# Fitting a minibinder to a glutathione S-transferase-like protein

This site on a glutathione S-transferase-like protein from Pseudomonadota mixes greasy side chains with many arginines. A binder must cover the nonpolar surface without stranding those charges away from water or a partner.

Target sequence: MPVLRDDDFVLWESNSICRYLARKAGREDLLPTAPQAAAEVEHWMDWQATEFNTAWRYAFMGLVRKDPRFQDPTAIKESIAAWTRCVQIVNTQLQQTGAWVAGREFTLADIVLGLSVHRWKMTPFAHPEMAEVERWYMALNQRPAFKRHGNNGVA

Starting binder, 70 residues: MSERERERREIEREIEREEDKQEMSALPFVVDLIQEALRATGSSFPGALDFELYLISPDGDDVEVFTYSN

A model of the two together, with the target as the first chain:
């Protein structure tokens, strides 16, 4: 469980910690202060932490960790399908924006979704083509911070 | 507690460990972006990066600590 401690302040939930750090550092580019712009970033972060962060479990445990409790072929196939539908949702959003997940600017939404998509890409199964996800992931991969902490060679 | 119940709890802990690894990666990513912006502008936000990050295992037995300061 990731936990932040800032003097007497203690915070958990990685997406809440990300928002805290962006606000504390005055990074309105990463997390806008205007209510509608903030909501566009935050709803993707909330969806990532719930739907997207559940979908990988069976397929990842079976295919990456090779855990004997996760080896039912039907369950693996269903997990891959559900996980890939989440990535398709991201691809559809990127088709609409033509840029980053929440709009024209890189935000916290791109960070947390980029890490989730990275796990999907590194899990060994056949991936359908996702043209806008590929363009977006390549743009993420130009960032030194993503190379250090996201695309570091592991799933 | 039954055998089936113990197995389920162990599975949940293993899944949580894998979630935590992914979630933890977002935090140093954000820190790096803040540090890059501070260096590029010559600006300093005193205490903006003065905090600790903890990665606590699901059973609480293992703790990794990352300390940040500027």
């Amino acid at each position: 469980m990731p936990v932040l401690r800032d003097d007497d302040f203690v915070l958990w939930e990685s997406n809440s910690i990300c928002r805290y750090l962006a606000r504390k550092a005055g990074r309105e580019d990463l997390l806008p202060t205007a209510p509608q712009a903030a909501a566009e970033v935050e709803h993707w972060m909330d969806w990532q932490a719930t739907e997207f962060n559940t979908a990988w479990r069976y397929a990842f445990m079976g295919l990456v960790r090779k855990d004997p409790r996760f080896q039912d072929p039907t369950a693996i196939k269903e997990s891959i399908a559900a996980w890939t539908r989440c990535v398709q949702i991201v691809n559809t959003q990127l088709q609409q924006t033509g840029a980053w997940v929440a709009g024209r600017e890189f935000t916290l939404a791109d960070i947390v979704l980029g890490l989730s998509v990275h796990r999907w890409k590194m899990t060994p199964f056949a991936h359908p083509e996702m043209a806008e996800v590929e363009r977006w992931y390549m743009a993420l991969n130009q960032r030194p911070a993503f190379k250090r902490h996201g695309n570091n060679g592991v799933a | 507690m039954s055998e089936r119940e113990r197995e389920r709890r162990e599975i949940e802990r293993e899944i949580e460990r894998e979630e935590d690894k992914q979630e933890m990666s977002a935090l140093p990513f954000v820190v790096d972006l803040i540090q890059e912006a501070l260096r590029a502008t010559g600006s300093s936000f005193p205490g903006a990066l003065d905090f600790e990050l903890y990665l606590i295992s699901p059973d609480g037995d293992d703790v990794e600590v990352f300390t940040y300061s500027n």

The structures and binding changes described here are a model's predictions, not experimental observations. Each mutant alters the binder and is compared with the incumbent, the best design so far, which stays unless a replacement is stated.

## Along the binder's helix

Q: What does A37→V do, late in the helix?

A: It ranks far lower. Alanine only grazes target R27, while valine packs against it, but binder Q22 and E23 lose their hydrogen bonds to target N53. Valine's branched side chain suits helices poorly and may disturb the fit.

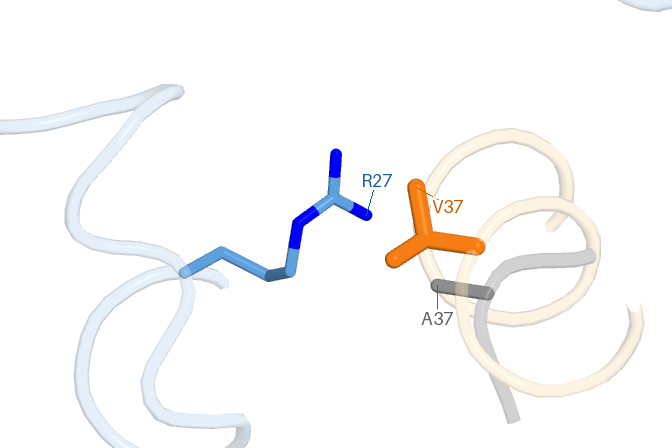
A37→V beside target R27, with the old side chain gray, the new one orange and target residues blue. Throughout, dashed lines are the polar contacts of just the one model drawn; the text goes by what most predictions agree on, which may be fewer bonds.

Q: How does E18→L fare in mid-helix?

A: It ranks about level. Leucine keeps the packing on target W56, F60 and R65 and the backbone hydrogen bond to R119. The salt bridge to target R65 passes to binder E14, which may offset the loss.

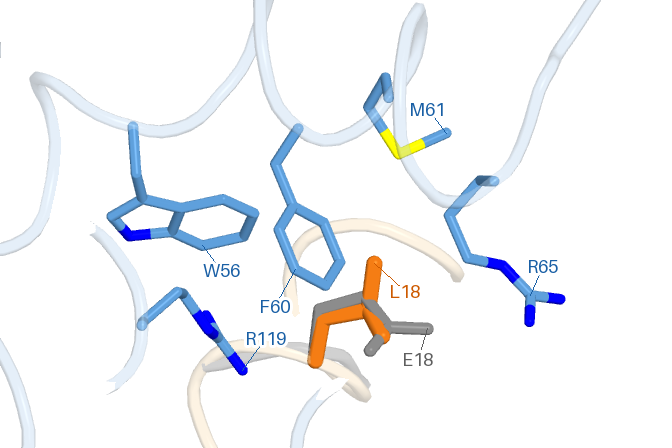
E18→L with target W56, F60, M61, R65 and R119.

Q: What about F29→A, farther along?

A: This mutation is expected to hurt. Phenylalanine nestles among target F106, I111, A145, F146 and H149, whereas alanine reaches only H149. Binder neighbors pick up some contacts, but probably cannot fill the largely nonpolar pocket.

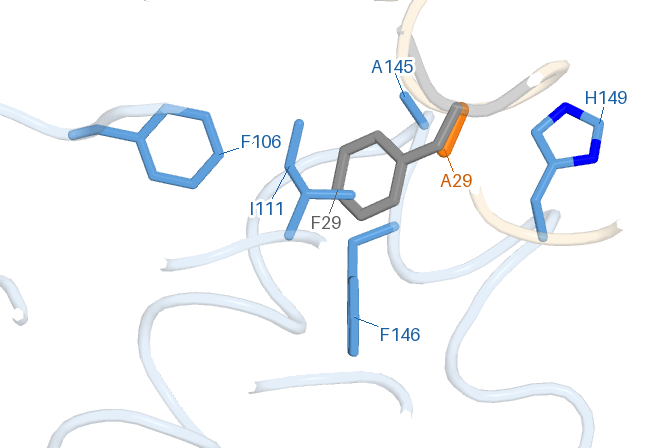
F29→A with target F106, I111, A145, F146 and H149.

## The strand and the later helical turns

Q: Does Y54→L, in the binder's strand, matter?

A: The prediction hardly moves. Both residues pair backbone to backbone with target V3 and lean on R5, so the ring seems dispensable.

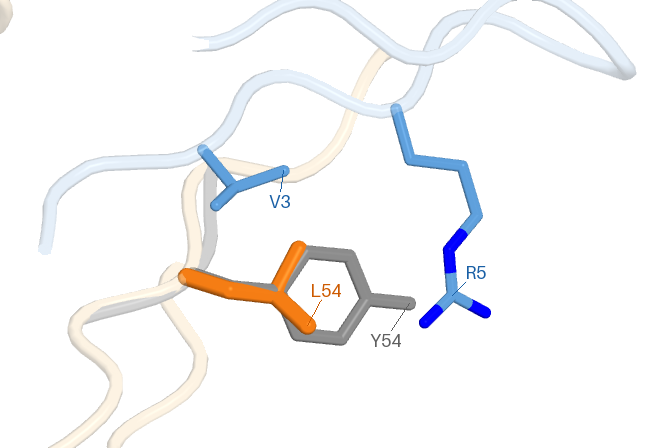
Y54→L with target V3 and R5.

Q: What follows from L33→P in the helix?

A: It comes out far behind in the prediction. Leucine's backbone hydrogen-bonds to target R27, but the mutant cannot be placed reliably on the target. Proline lacks an amide hydrogen and likely disrupts the helix.

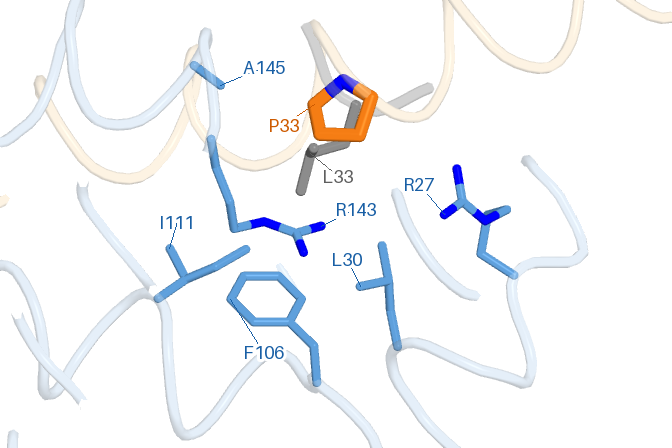
L33→P with target R27, L30, F106, I111, R143 and A145.

Q: How does A37→R compare, one turn later?

A: It ranks higher and becomes the incumbent. Where alanine scarcely reached target R27, arginine packs against it and forms a salt bridge with target D29. That bridge plausibly outweighs the nearby like charge, and arginine suits a helix better than valine does.

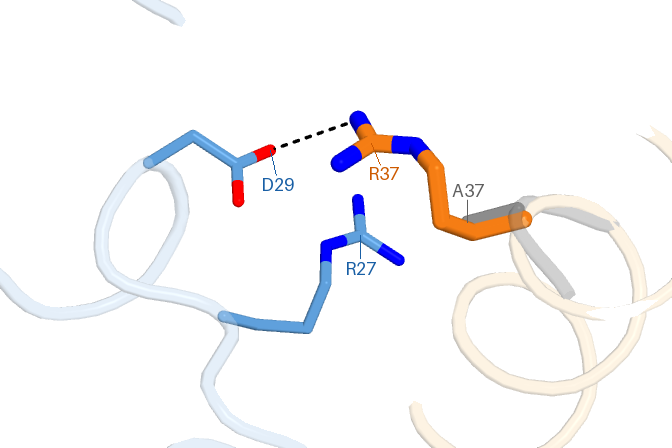
A37→R with target R27 and D29.

Q: What happens with E52→R in the strand?

A: The mutant falls behind in the prediction. Backbone pairing with target R5 survives, so the contacts here offer no clear explanation. Replacing a negative charge with a positive one beside that arginine may be the cost.

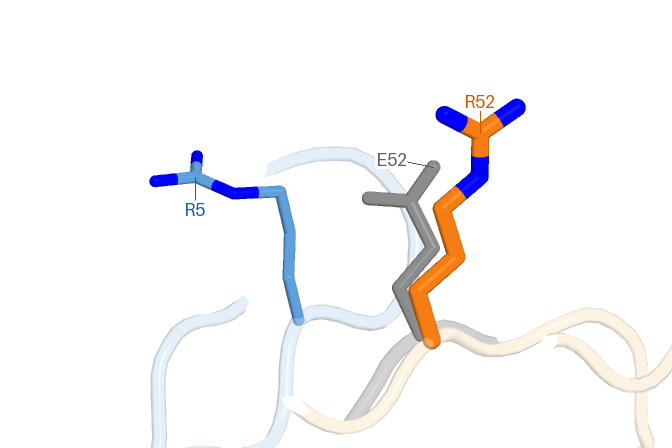
E52→R with target R5.

Q: And F29→Y, back in the helix?

A: Its rank is essentially unchanged. Tyrosine retains phenylalanine's packing on target F106, I111, A145, F146 and H149. The ring apparently does the work, with no evident benefit from the hydroxyl.

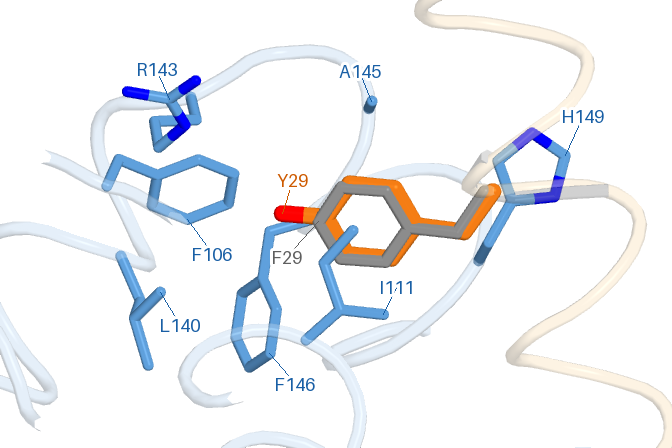
F29→Y with target F106, I111, L140, R143, A145, F146 and H149.

## Mid-helix and loop

Q: What does E18→I do in mid-helix?

A: It is expected to help, and joins R37 in the incumbent. Isoleucine keeps glutamate's packing on target W56, F60 and R65 and its backbone bond to R119, while binder E14 takes over the R65 salt bridge and touches target M61. A nonpolar side chain suits those rings, yet leucine made the same contacts and only tied. Shape may matter, though leucine was tested before R37 arrived.

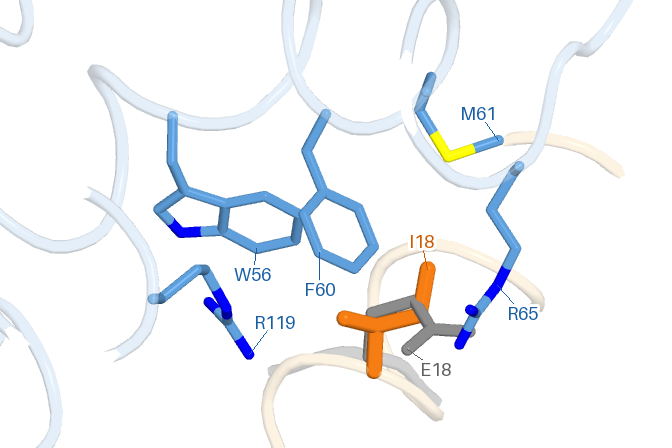
E18→I with target W56, F60, M61, R65 and R119.

Q: How does F45→A, in the loop, turn out?

A: It ties in the prediction. Phenylalanine rests on target A25, and alanine has no lasting contact with the target. Unlike the ring at binder position 29, this one seems to contribute little.

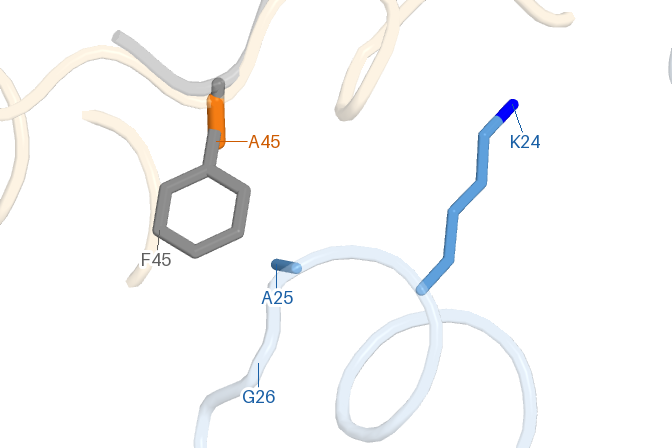
F45→A with target K24, A25 and G26.

## The first half of the helix

Q: What comes of E7→P, near the helix's start?

A: It ranks about the same. Glutamate's packing and salt bridge with target R69 dwindle to a glancing touch, suggesting that this pairing is optional. Proline is probably easier to accommodate here than at position 33.

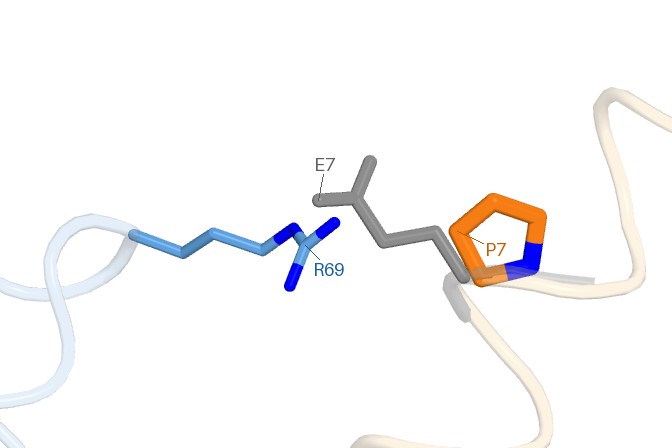
E7→P with target R69.

Q: Does E19→I change the ranking?

A: Not appreciably. Isoleucine still packs on target W56 but gives up the salt bridge to R57. Nearby hydrogen bonds rearrange, with binder E23 switching from target N53 to S14, and the changes may cancel.

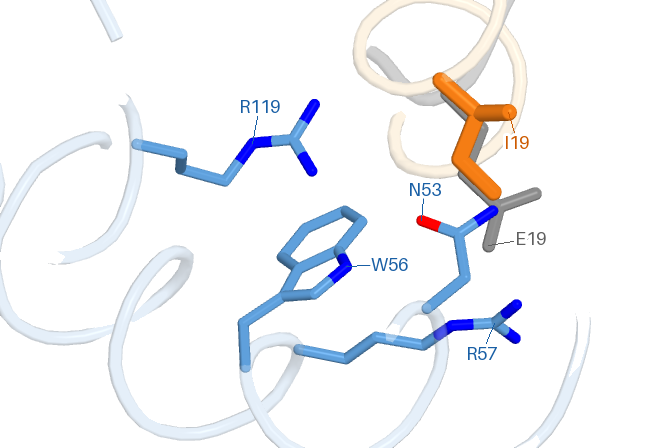
E19→I with target N53, W56, R57 and R119.

Q: What of Q22→E, one turn along?

A: The prediction stays level. Glutamate preserves the packing on target L115 and R119, adding a hydrogen bond to S116 and a salt bridge to R119. The cost of stripping water from a charge may consume that gain.

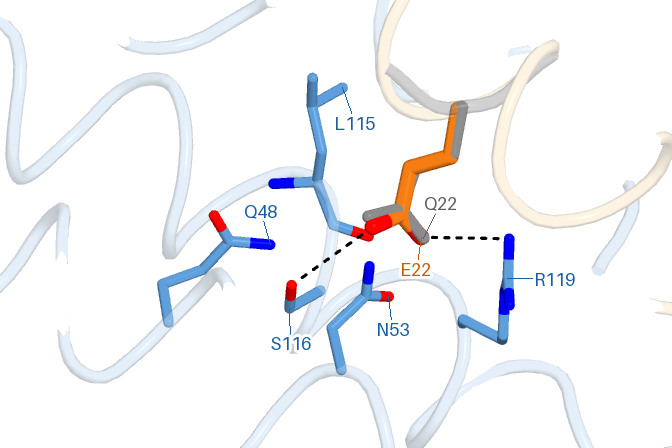
Q22→E with target Q48, N53, L115, S116 and R119.

Q: Where does E10→Q, early in the helix, rank?

A: Roughly alongside the incumbent. Both side chains only brush target R69, so removing the charge probably sacrifices little.

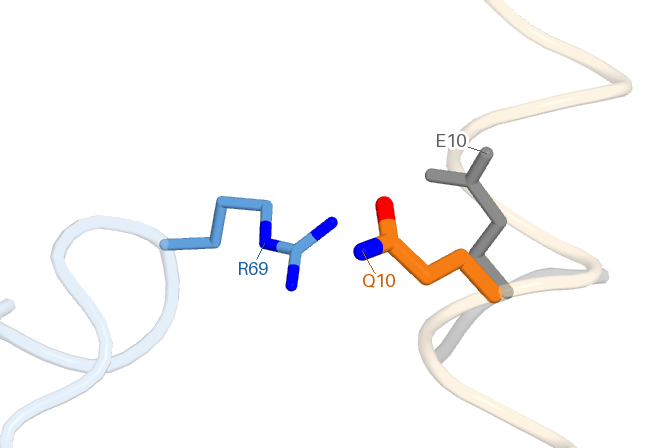
E10→Q with target R69.

Q: How about E7→F, a turn earlier?

A: It is expected to hurt badly. Position 7 leaves target R69 for R5 and V10, and binder I11 loses target R69 and F70. Since proline also gave up the salt bridge without penalty, the likelier cause is a shifted pose that accompanies the aromatic ring.

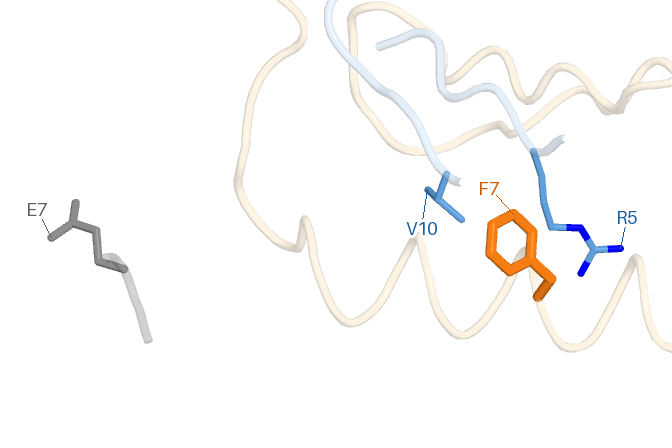
E7→F with target R5 and V10, the old binder laid onto the new pose.

## The loop between helix and strand

Q: What does A48→V do in this loop?

A: It comes out ahead in the prediction and becomes the incumbent. Alanine touches only target A25, whereas valine packs on both K24 and A25 and makes a backbone hydrogen bond to K24. Binder D50 loses its own bond to that lysine, but the extra nonpolar coverage presumably more than compensates.

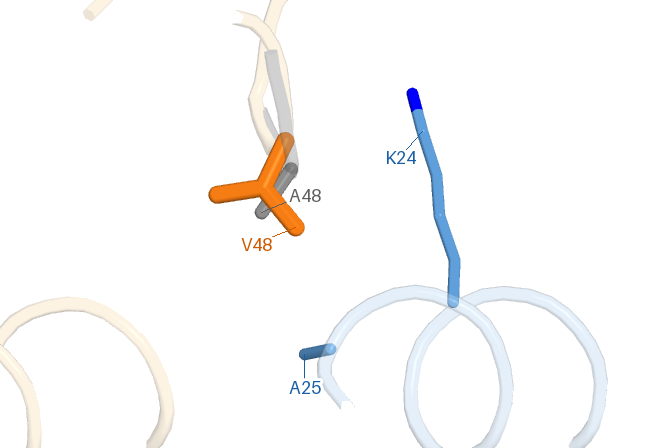
A48→V with target K24 and A25.

## What the predictions favor

The best design carries A37→R, E18→I and A48→V. It ranks far higher than the start, and its interface is predicted with confidence.

Final binder: MSERERERREIEREIERIEDKQEMSALPFVVDLIQERLRATGSSFPGVLDFELYLISPDGDDVEVFTYSN

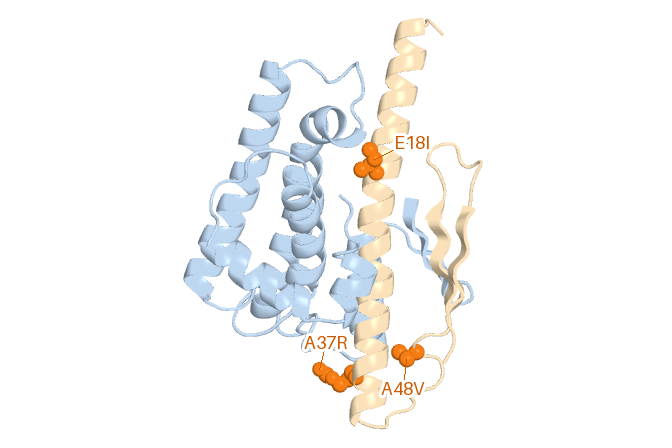
The final complex, with the target pale blue, the binder pale orange and side chains that differ from the start as orange spheres.

The predictions favor an aromatic ring at binder position 29, in the pocket around target F106 and F146, and isoleucine at 18 against target W56 and F60, with binder E14 pairing with target R65. They also favor arginine at 37, reaching target D29, and valine at 48, covering target K24 and A25. The binder's strand pairs with target M1, V3 and R5 through its backbone, and accepts tyrosine or leucine at 54.

Charges at binder positions 10, 19 and 22 and the ring at 45 appear optional. The changes to avoid are alanine at 29, proline at 33, valine at 37, arginine at 52 and phenylalanine at 7.